# Reading a Binding Surface: A Three-Helix Minibinder against SpoVG

The target is SpoVG, a putative septation protein from bacteria. The binder is a minibinder of 94 residues whose contacts come from three helices. Every structure and every outcome described here was computed, and none was measured in a laboratory.

Target sequence: MEITDVKVRKIMSEGRLRAVVSVTIDDMLAVHDIKVVQGDERLFVAMPSRKDENGVFRDIVHPISASARKLFEENVIEAYERQLAILEAEEANENVEEAEEA

Starting binder sequence: DSEEEKAEMKAFLKRMLRITTKFFEILAEEYEDDEEIQANLDFFRQKIKLAAKILKDENISDQDLEVAFLLLANVANYFYSDFGEQFEEFIAQQ

Computed backbone of the complex, before any changes:
């Protein structure tokens, strides 16, 4: 299994929810509504889940082994951090441009 | 009504937290020598811990309540997926 793309759909600025992402696996399968969550010491990933009529919650998609869970979470968090760094760099560049024009 | 729905969700999630925490402890003891199960439990322990912290706050935002829900739902899914019969039997006794 290889994560071949991670698309950060939305970035939040407050609270514990940090981002909503979509992941593409093996260039074949897209998974939507994956959440990046702020813990006390690190980020976590929450898989999309649904409640049935009996109150039972089932994940729509999930890794099935401990190593797969860890790898999936690490790849999603890495992609989020990369996108955040890009956005921060773009904001810094825009501020420099505005100051030079003034 | 929005406040009533939020209070009902919070109460449901506190029950879920109690149930998942108790079952986690049962699995941790029963499968002490199973490395794969222990690795999975270590992964989910952190999600339970974060959900517990969120649910202790008296003024939980709608967004943080959703985060607590997803964390506990992911834990419950693991229990249903890998320990379904045992988990269902445990729940019936709660």
């Amino acid at each position: 299994m290889e994560i071949t793309d991670v698309k950060v759909r939305k970035i939040m600025s407050e609270g514990r929810l940090r981002a909503v992402v979509s992941v593409t696996i093996d260039d074949m399968l897209a998974v939507h509504d994956i959440k990046v969550v702020q813990g006390d010491e690190r980020l976590f990933v929450a898989m999309p889940s649904r409640k049935d009529e009996n109150g039972v919650f089932r994940d729509i998609v999930h890794p099935i082994s401990a190593s797969a869970r860890k790898l999936f979470e690490e790849n999603v968090i890495e992609a989020y951090e990369r996108q955040l760094a890009i956005l921060e760099a773009e904001e810094a560049n825009e501020n420099v441009e505005e100051a030079e024009e003034a | 009504d929005s406040e009533e729905e939020k209070a009902e969700m919070k109460a449901f999630l506190k029950r879920m937290l109690r149930i998942t925490t108790k079952f986690f402890e049962i699995l941790a003891e029963e499968y002490e020598d199973d490395e794969e199960i222990q690795a999975n439990l270590d992964f989910f322990r952190q999600k339970i811990k974060l959900a517990a912290k969120i649910l202790k706050d008296e003024n939980i935002s709608d967004q943080d309540l959703e985060v607590a829900f997803l964390l506990l739902a992911n834990v419950a899914n693991y229990f249903y997926s890998d320990f379904g019969e045992q988990f269902e039997e445990f729940i019936a006794q709660q």

## The site and the starting contacts

The target's site combines strands, loops and a helix. Greasy residues such as Leu17, Val37, Phe44, Met47 and Phe57 lie among charged ones, notably Arg16, Asp40, Arg42, Asp59, Arg69 and Glu73.

In the starting design, Phe12 and Met16 on the binder's helix 1 packed on target Phe57. On helix 2, Glu36 and Asn40 hydrogen-bonded to the backbone of target Ala66, Phe43 and Phe44 lay against Arg69, and Lys53 formed a salt bridge with Asp40. On helix 3, Asn74 and Asn77 both hydrogen-bonded to Asp59. Each variant below was compared with the parent, meaning the best design at that point.

## Helix 2 across Arg69 and Glu73

The first variant combined Glu36Gln, Phe44Tyr, Lys47Arg and Glu66Lys. Summed up in a word, its predicted binding was worse. Tyr44 still packed on target Arg69, and Arg47 kept the hydrogen bond to the backbone of Val45 while adding a salt bridge with Glu73. Gln36, however, lost the hydrogen bond that Glu36 had made to the backbone of Ala66, and Asn40 lost its own bond there. The weakened hold on Ala66 may explain the result, but the four substitutions were not separated. The parent stayed the starting design.

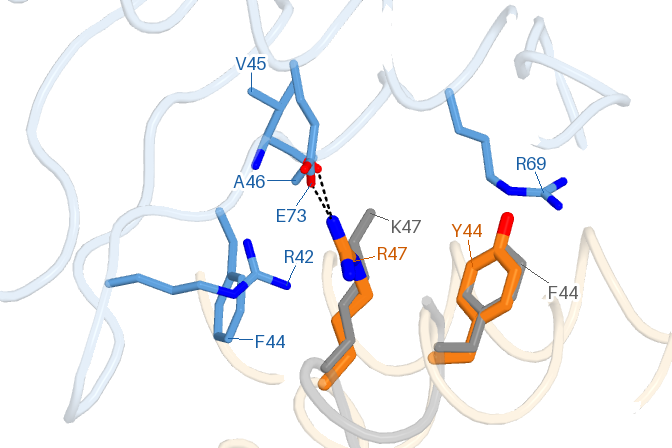
Close-up of Lys47Arg and Phe44Tyr, with the old side chains in gray, the new ones in orange and target residues, including Arg42, Phe44, Arg69 and Glu73, in blue. Each close-up shows one of several predicted models, with close polar atoms joined by dashes; the description keeps to bonds found in a majority of the models.

The next variant carried Phe44Leu, Leu50Phe, Gln63Ser and Asn77Asp. After these substitutions, the predicted affinity for the target was far lower. In the parent, Phe44 packed on Arg69, Leu50 on Arg16, Gly39 and Phe44 of the target, and Gln63 on Leu17, while Asn77 hydrogen-bonded to Asp59 and His62. The model gave no dependable placement for the variant, so its new contacts cannot be read. One plausible contributor is Asp77, which would bring a negative charge towards the target's own Asp59. The parent was unchanged.

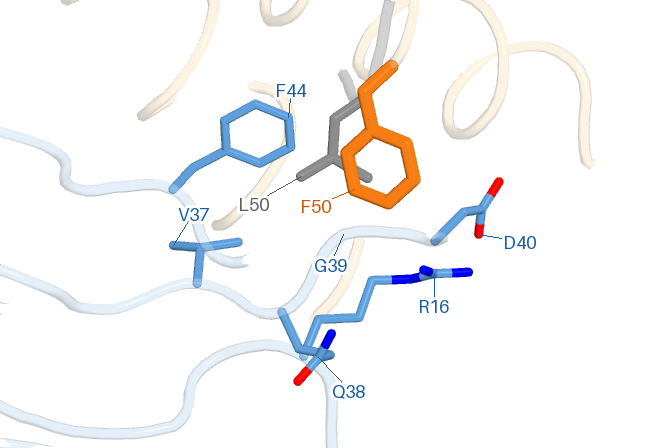
Close-up of Leu50Phe near target residues Arg16, Val37, Gly39 and Phe44.

Phe43Arg was then tested alone. For this variant, binding was predicted to be much weaker than the parent's. Phe43 had packed on target Arg69 and Glu73. Arg43 gained a salt bridge with Glu73 and packed on Lys70, but it also sat close to Arg42, a like charge. The likely reason is that one new salt bridge did not repay the loss of an aromatic side chain in a neighbourhood already rich in positive charge. The hydrogen bonds from Glu36 and Asn40 to the backbone of Ala66 disappeared as well. The parent was kept.

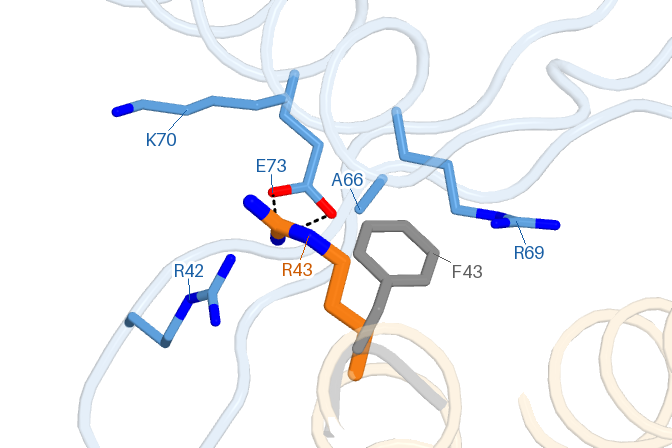
Close-up of Phe43Arg near target residues Arg42, Arg69, Lys70 and Glu73.

One position along, Phe44Gln was also made alone. Relative to the parent, it was predicted to disfavor complex formation with the target, by a plain margin. Phe44 had packed on Arg69, whereas Gln44 made no lasting contact with the target. Phe43 picked up packing on Arg42 and Phe44 of the target, yet Glu36 and Asn40 again lost their bonds to Ala66. Glutamine is polar and lacks the flat ring that can lie against an arginine, which probably accounts for the loss. The starting design remained the parent.

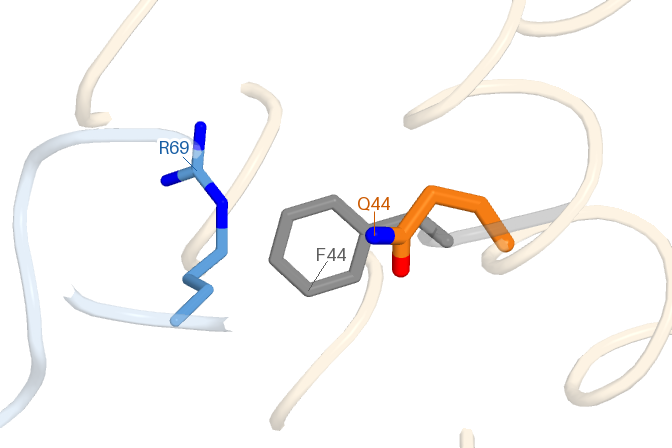
Close-up of Phe44Gln near target residue Arg69.

## From Arg16 to the far end of helix 3

The following variant joined Phe44Tyr, Leu50Ile, Phe69Glu and Asn74Lys. Against the target, this form was predicted to perform far worse than the parent. Phe69 had packed on target Phe57, and Asn74 had hydrogen-bonded to Asp59 and to the backbone of Met47. The modelled complex was too uncertain for replacement contacts to be described. Placing charged Glu69 where a greasy side chain had met Phe57 is a likely source of trouble, though no single substitution can be blamed. The parent did not change.

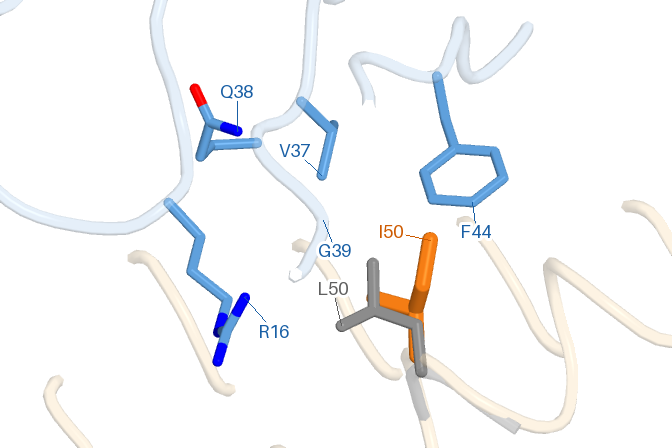
Close-up of Leu50Ile, laid onto the earlier design's pose, near target residues Arg16, Val37, Gly39 and Phe44.

Ile54Leu was a small exchange near the end of helix 2. In a word, its predicted effect on binding was neutral. Ile54 packed on target Arg16, and Leu54 did the same. The two side chains are equally greasy and equal in size, which fits the result. A few contacts elsewhere were lost, including the hydrogen bond from Asn77 to His62, without a visible penalty. With no gain to carry forward, the parent stayed as it was.

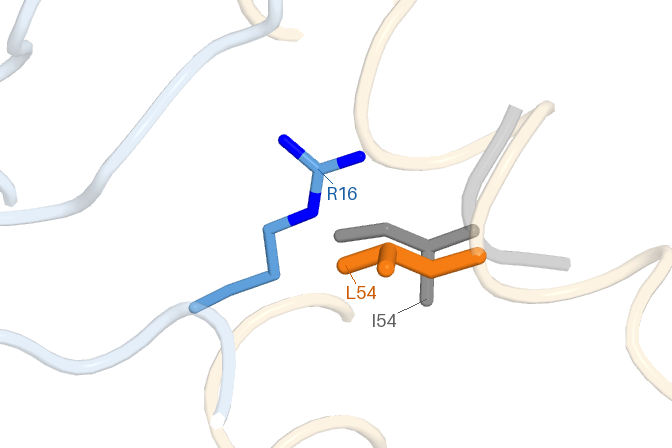
Close-up of Ile54Leu near target residue Arg16.

At the far end of helix 3, Ser81His was tried alone. After this substitution, the predicted affinity for the target was higher. Ser81 had only grazed Arg58 and His62 of the target, while His81 packed firmly on His62. Asn77 also gained packing on Arg58. Histidine's larger, aromatic side chain probably covers surface that serine was too small to reach. This variant became the new parent, so His81 was present in the designs that followed.

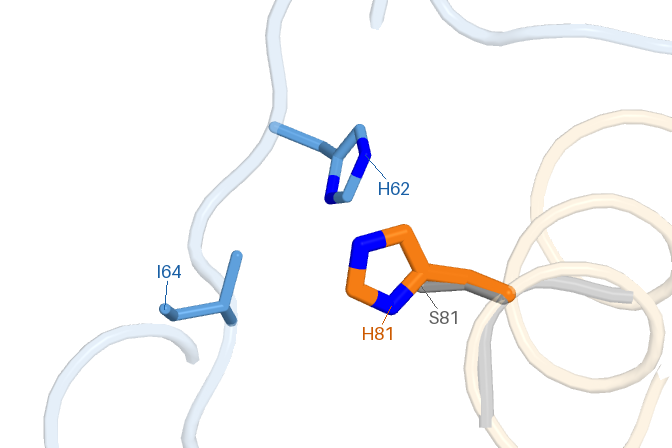
Close-up of Ser81His near target residues His62 and Ile64.

On that parent, Glu36Met, Val67Leu, Asn74Ala and Tyr78Ile were made together. For this variant, binding was predicted to be much weaker than the parent's. Glu36 had bonded to the backbone of Ala66, Val67 had packed on Arg16, Leu17 and Val37, and Asn74 had bonded to Asp59 and the backbone of Met47. Tyr78 had only skimmed Arg69. No trustworthy arrangement emerged for the variant. Methionine and alanine cannot replace the side-chain hydrogen bonds of Glu36 and Asn74, which may have contributed. The Ser81His design remained the parent.

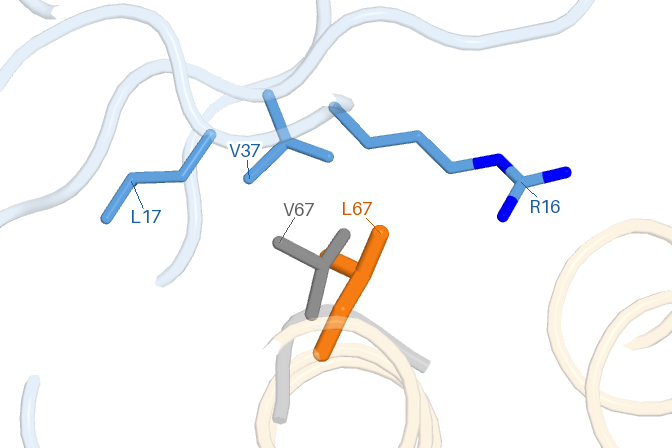
Close-up of Val67Leu near target residues Arg16, Leu17 and Val37.

## Helix 1, Phe57 and the Asp59 corner

The next variant brought together Phe12Glu, Gln63Val, Phe69Met and Glu88Gln. Relative to the parent, it was predicted to favor complex formation with the target. Phe12 had packed on target Phe57, and Glu12 instead formed a salt bridge with Lys51. Val63 kept Gln63's packing on Leu17 and added Glu14, Met69 still packed on Phe57, and residue 88 touched nothing before or after. The opposite charges of Glu12 and Lys51 offer one reasonable explanation, but the gain belongs to the group. All four substitutions were carried into the new parent, alongside His81.

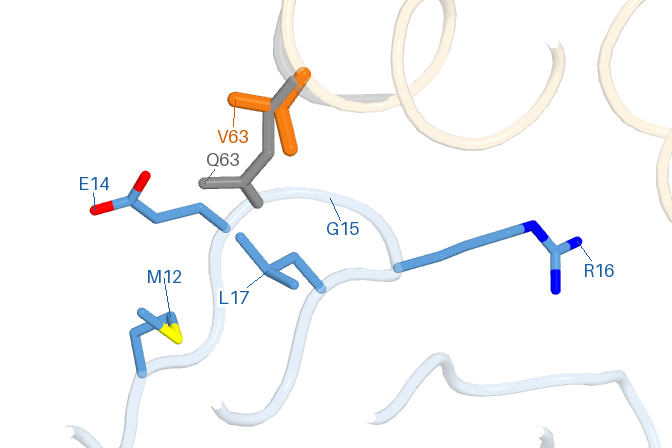
Close-up of Gln63Val near target residues Glu14, Gly15, Arg16 and Leu17.

Met16Asn changed a single residue of helix 1. Against the target, this form was predicted to perform far worse than the parent. Met16 had packed on Phe57. Asn16 hydrogen-bonded to the backbone of Gly55 and Phe57, and nearby Met9 and Leu13 moved onto Phe57. Even so, Glu36 and Asn40 lost their bonds to Ala66. The likely lesson is that a short polar side chain does not make up for a greasy one beside Phe57. The parent was retained.

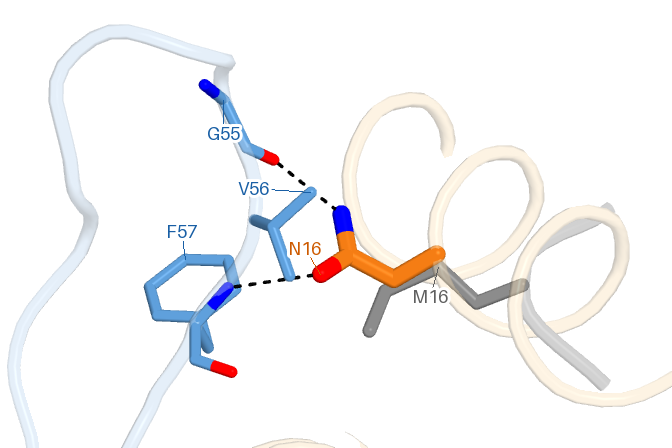
Close-up of Met16Asn near target residues Gly55, Val56 and Phe57.

Asn77Ser shortened a polar side chain on helix 3. In a word, the predicted result was worse. Asn77 had hydrogen-bonded to Asp59, to its backbone and to His62, and had packed on Arg58. Ser77 kept the bond to the Asp59 backbone and packed on Asp59 and His62, but lost the side-chain bonds to both. Serine is probably too small to do all of asparagine's work. The parent stood.

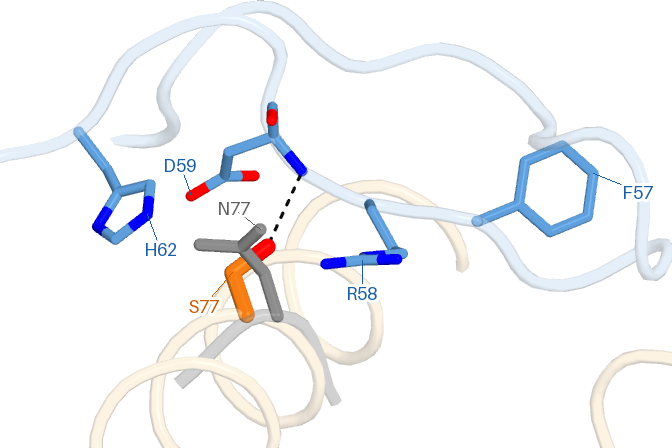
Close-up of Asn77Ser near target residues Phe57, Arg58, Asp59 and His62.

Gln46Val returned to helix 2. After this substitution, the predicted affinity for the target was about the same. Gln46 had hydrogen-bonded to Arg42 and packed on target Phe44. Val46 gave up the bond but kept the packing. The bond to Arg42 therefore appears to add little, or its loss was offset by valine's greasier surface against Phe44. The parent was not replaced.

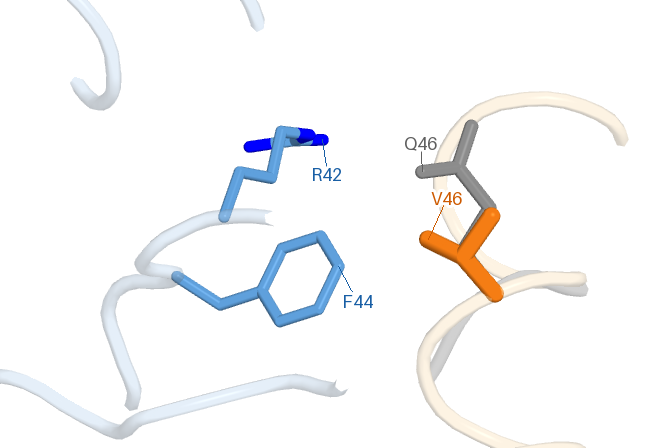
Close-up of Gln46Val near target residues Arg42 and Phe44.

## The Met47–Asp59 centre and the outer positions

Asn74Trp put the largest natural side chain at the middle of helix 3. For this variant, binding was predicted to be much weaker than the parent's. Asn74 had bonded to Asp59 and to the backbone of Met47. Trp74 packed widely, on Met47, Asp59, His62, Pro63 and Arg69, but made neither bond, and the contacts of Glu36 and Asn40 with Ala66 were lost. Tryptophan's bulk probably forced the helices to shift. The parent was kept.

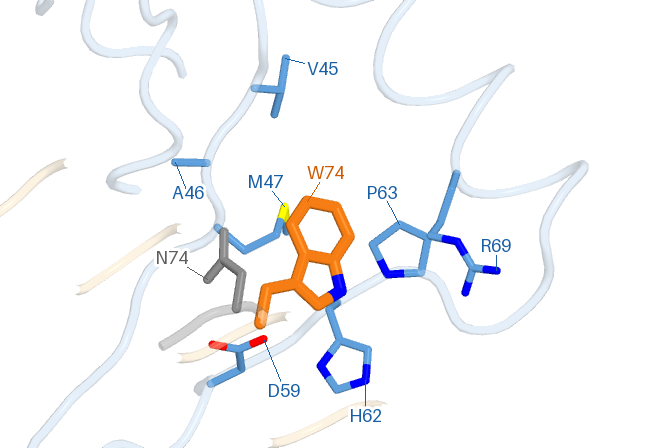
Close-up of Asn74Trp near target residues Met47, Asp59, His62, Pro63 and Arg69.

Met16Leu, Glu36Arg, Gln46Thr and Ala73Ile were then combined. Relative to the parent, they were predicted to disfavor complex formation with the target strongly. Thr46 kept both the bond to Arg42 and the packing on Phe44, and Ile73 still packed on Phe57, as Ala73 had. Leu16 and Arg36, by contrast, made no lasting contact, so the packing of Met16 and the Ala66 bond of Glu36 were gone. Those two losses are the likelier causes, though the variant does not separate them. The parent was unchanged.

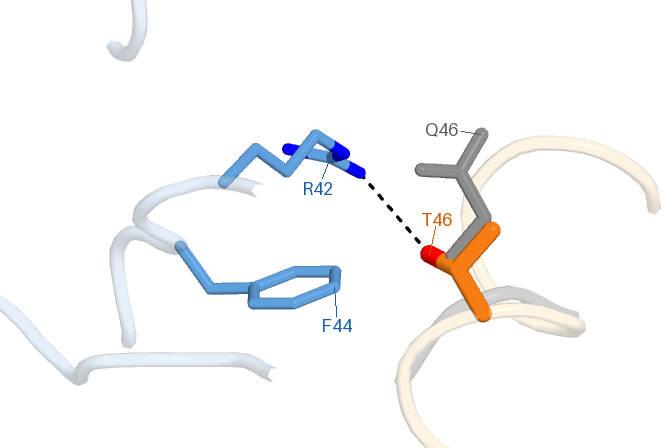
Close-up of Gln46Thr near target residues Arg42 and Phe44.

Glu3Pro altered the start of helix 1. Against the target, this form was predicted to perform on a par with the parent. Neither Glu3 nor Pro3 touched the target, which fits the lack of effect. The parent again carried forward.

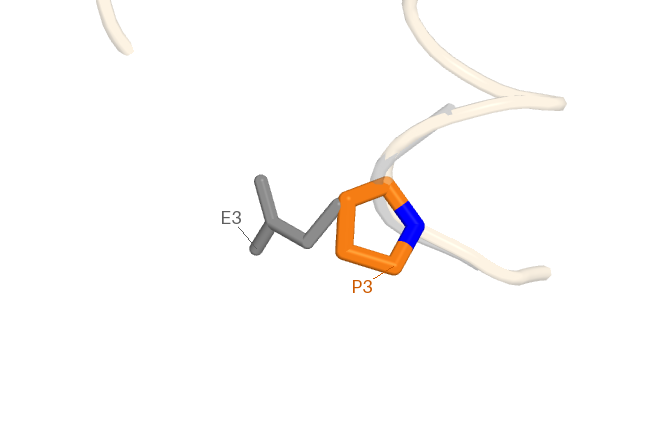
Close-up of Glu3Pro, with no target residue close enough to be drawn.

Another variant joined Phe43Ile, Phe44Gln, Asn74Asp and Tyr78Glu. In a word, its predicted binding was worse, and by a large margin. Ile43 only brushed Arg42 and Phe44 of the target, Gln44 made no lasting contact, and Asp74 lost Asn74's bonds to Asp59 and the Met47 backbone. Glu78 did gain a salt bridge with Arg69. That gain evidently did not cover the other losses, among which the like charges of Asp74 and Asp59 may have counted. The parent was not displaced.

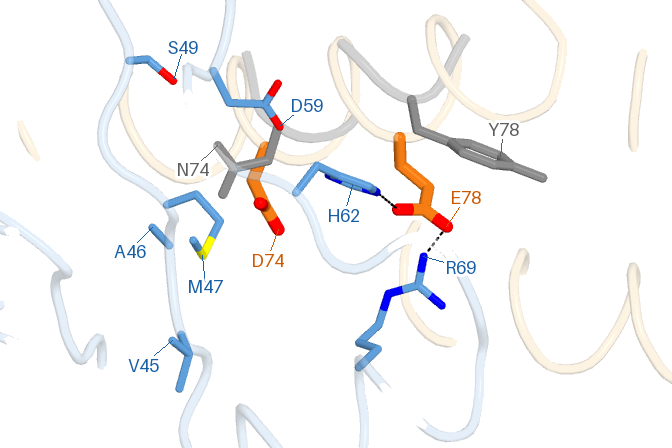
Close-up of Asn74Asp and Tyr78Glu near target residues Val45, Met47, Asp59 and Arg69.

## The resulting design

No further substitutions followed. The best design was the parent carrying Phe12Glu, Gln63Val, Phe69Met, Ser81His and Glu88Gln, and it was predicted to bind better than the starting design.

Final binder sequence: DSEEEKAEMKAELKRMLRITTKFFEILAEEYEDDEEIQANLDFFRQKIKLAAKILKDENISDVDLEVAMLLLANVANYFYHDFGEQFQEFIAQQ

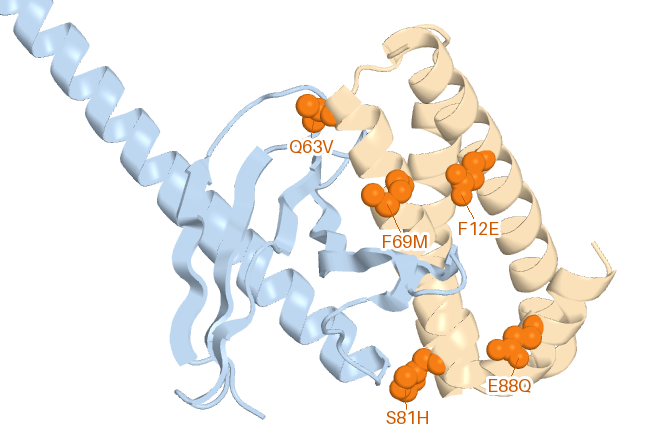
The whole final complex, with the target in pale blue, the binder in pale orange and the side chains that differ from the start shown as orange spheres.

## What this target wants from a binder

The predictions favor aromatic side chains at binder positions 43 and 44, against Arg69. Arginine at 43 and glutamine at 44 each cost binding on their own. Tyrosine at 44 remains unresolved, since it was tried only in company.

Beside Phe57, they favor methionine at position 16. Asparagine there was costly alone, and leucine appeared only in a losing group. Methionine at 69 and glutamate at 12, facing Lys51, belonged to a winning group, so their separate worth is unknown.

Around Asp59, they favor asparagine at 74 and 77, where it can hydrogen-bond. Tryptophan at 74 and serine at 77 both lost ground alone, and aspartate at either position came only in losing groups. Histidine at 81, against His62, helped by itself.

Positions 46 and 54 look tolerant, accepting valine and leucine respectively. Finally, the bond from Asn40 to the backbone of Ala66 vanished in every weaker variant whose pose could be read, and in none of the equal or better ones. Whether that loss is cause or symptom is unclear, but the predictions favor leaving Asn40, and its neighbour in the same role, Glu36, undisturbed.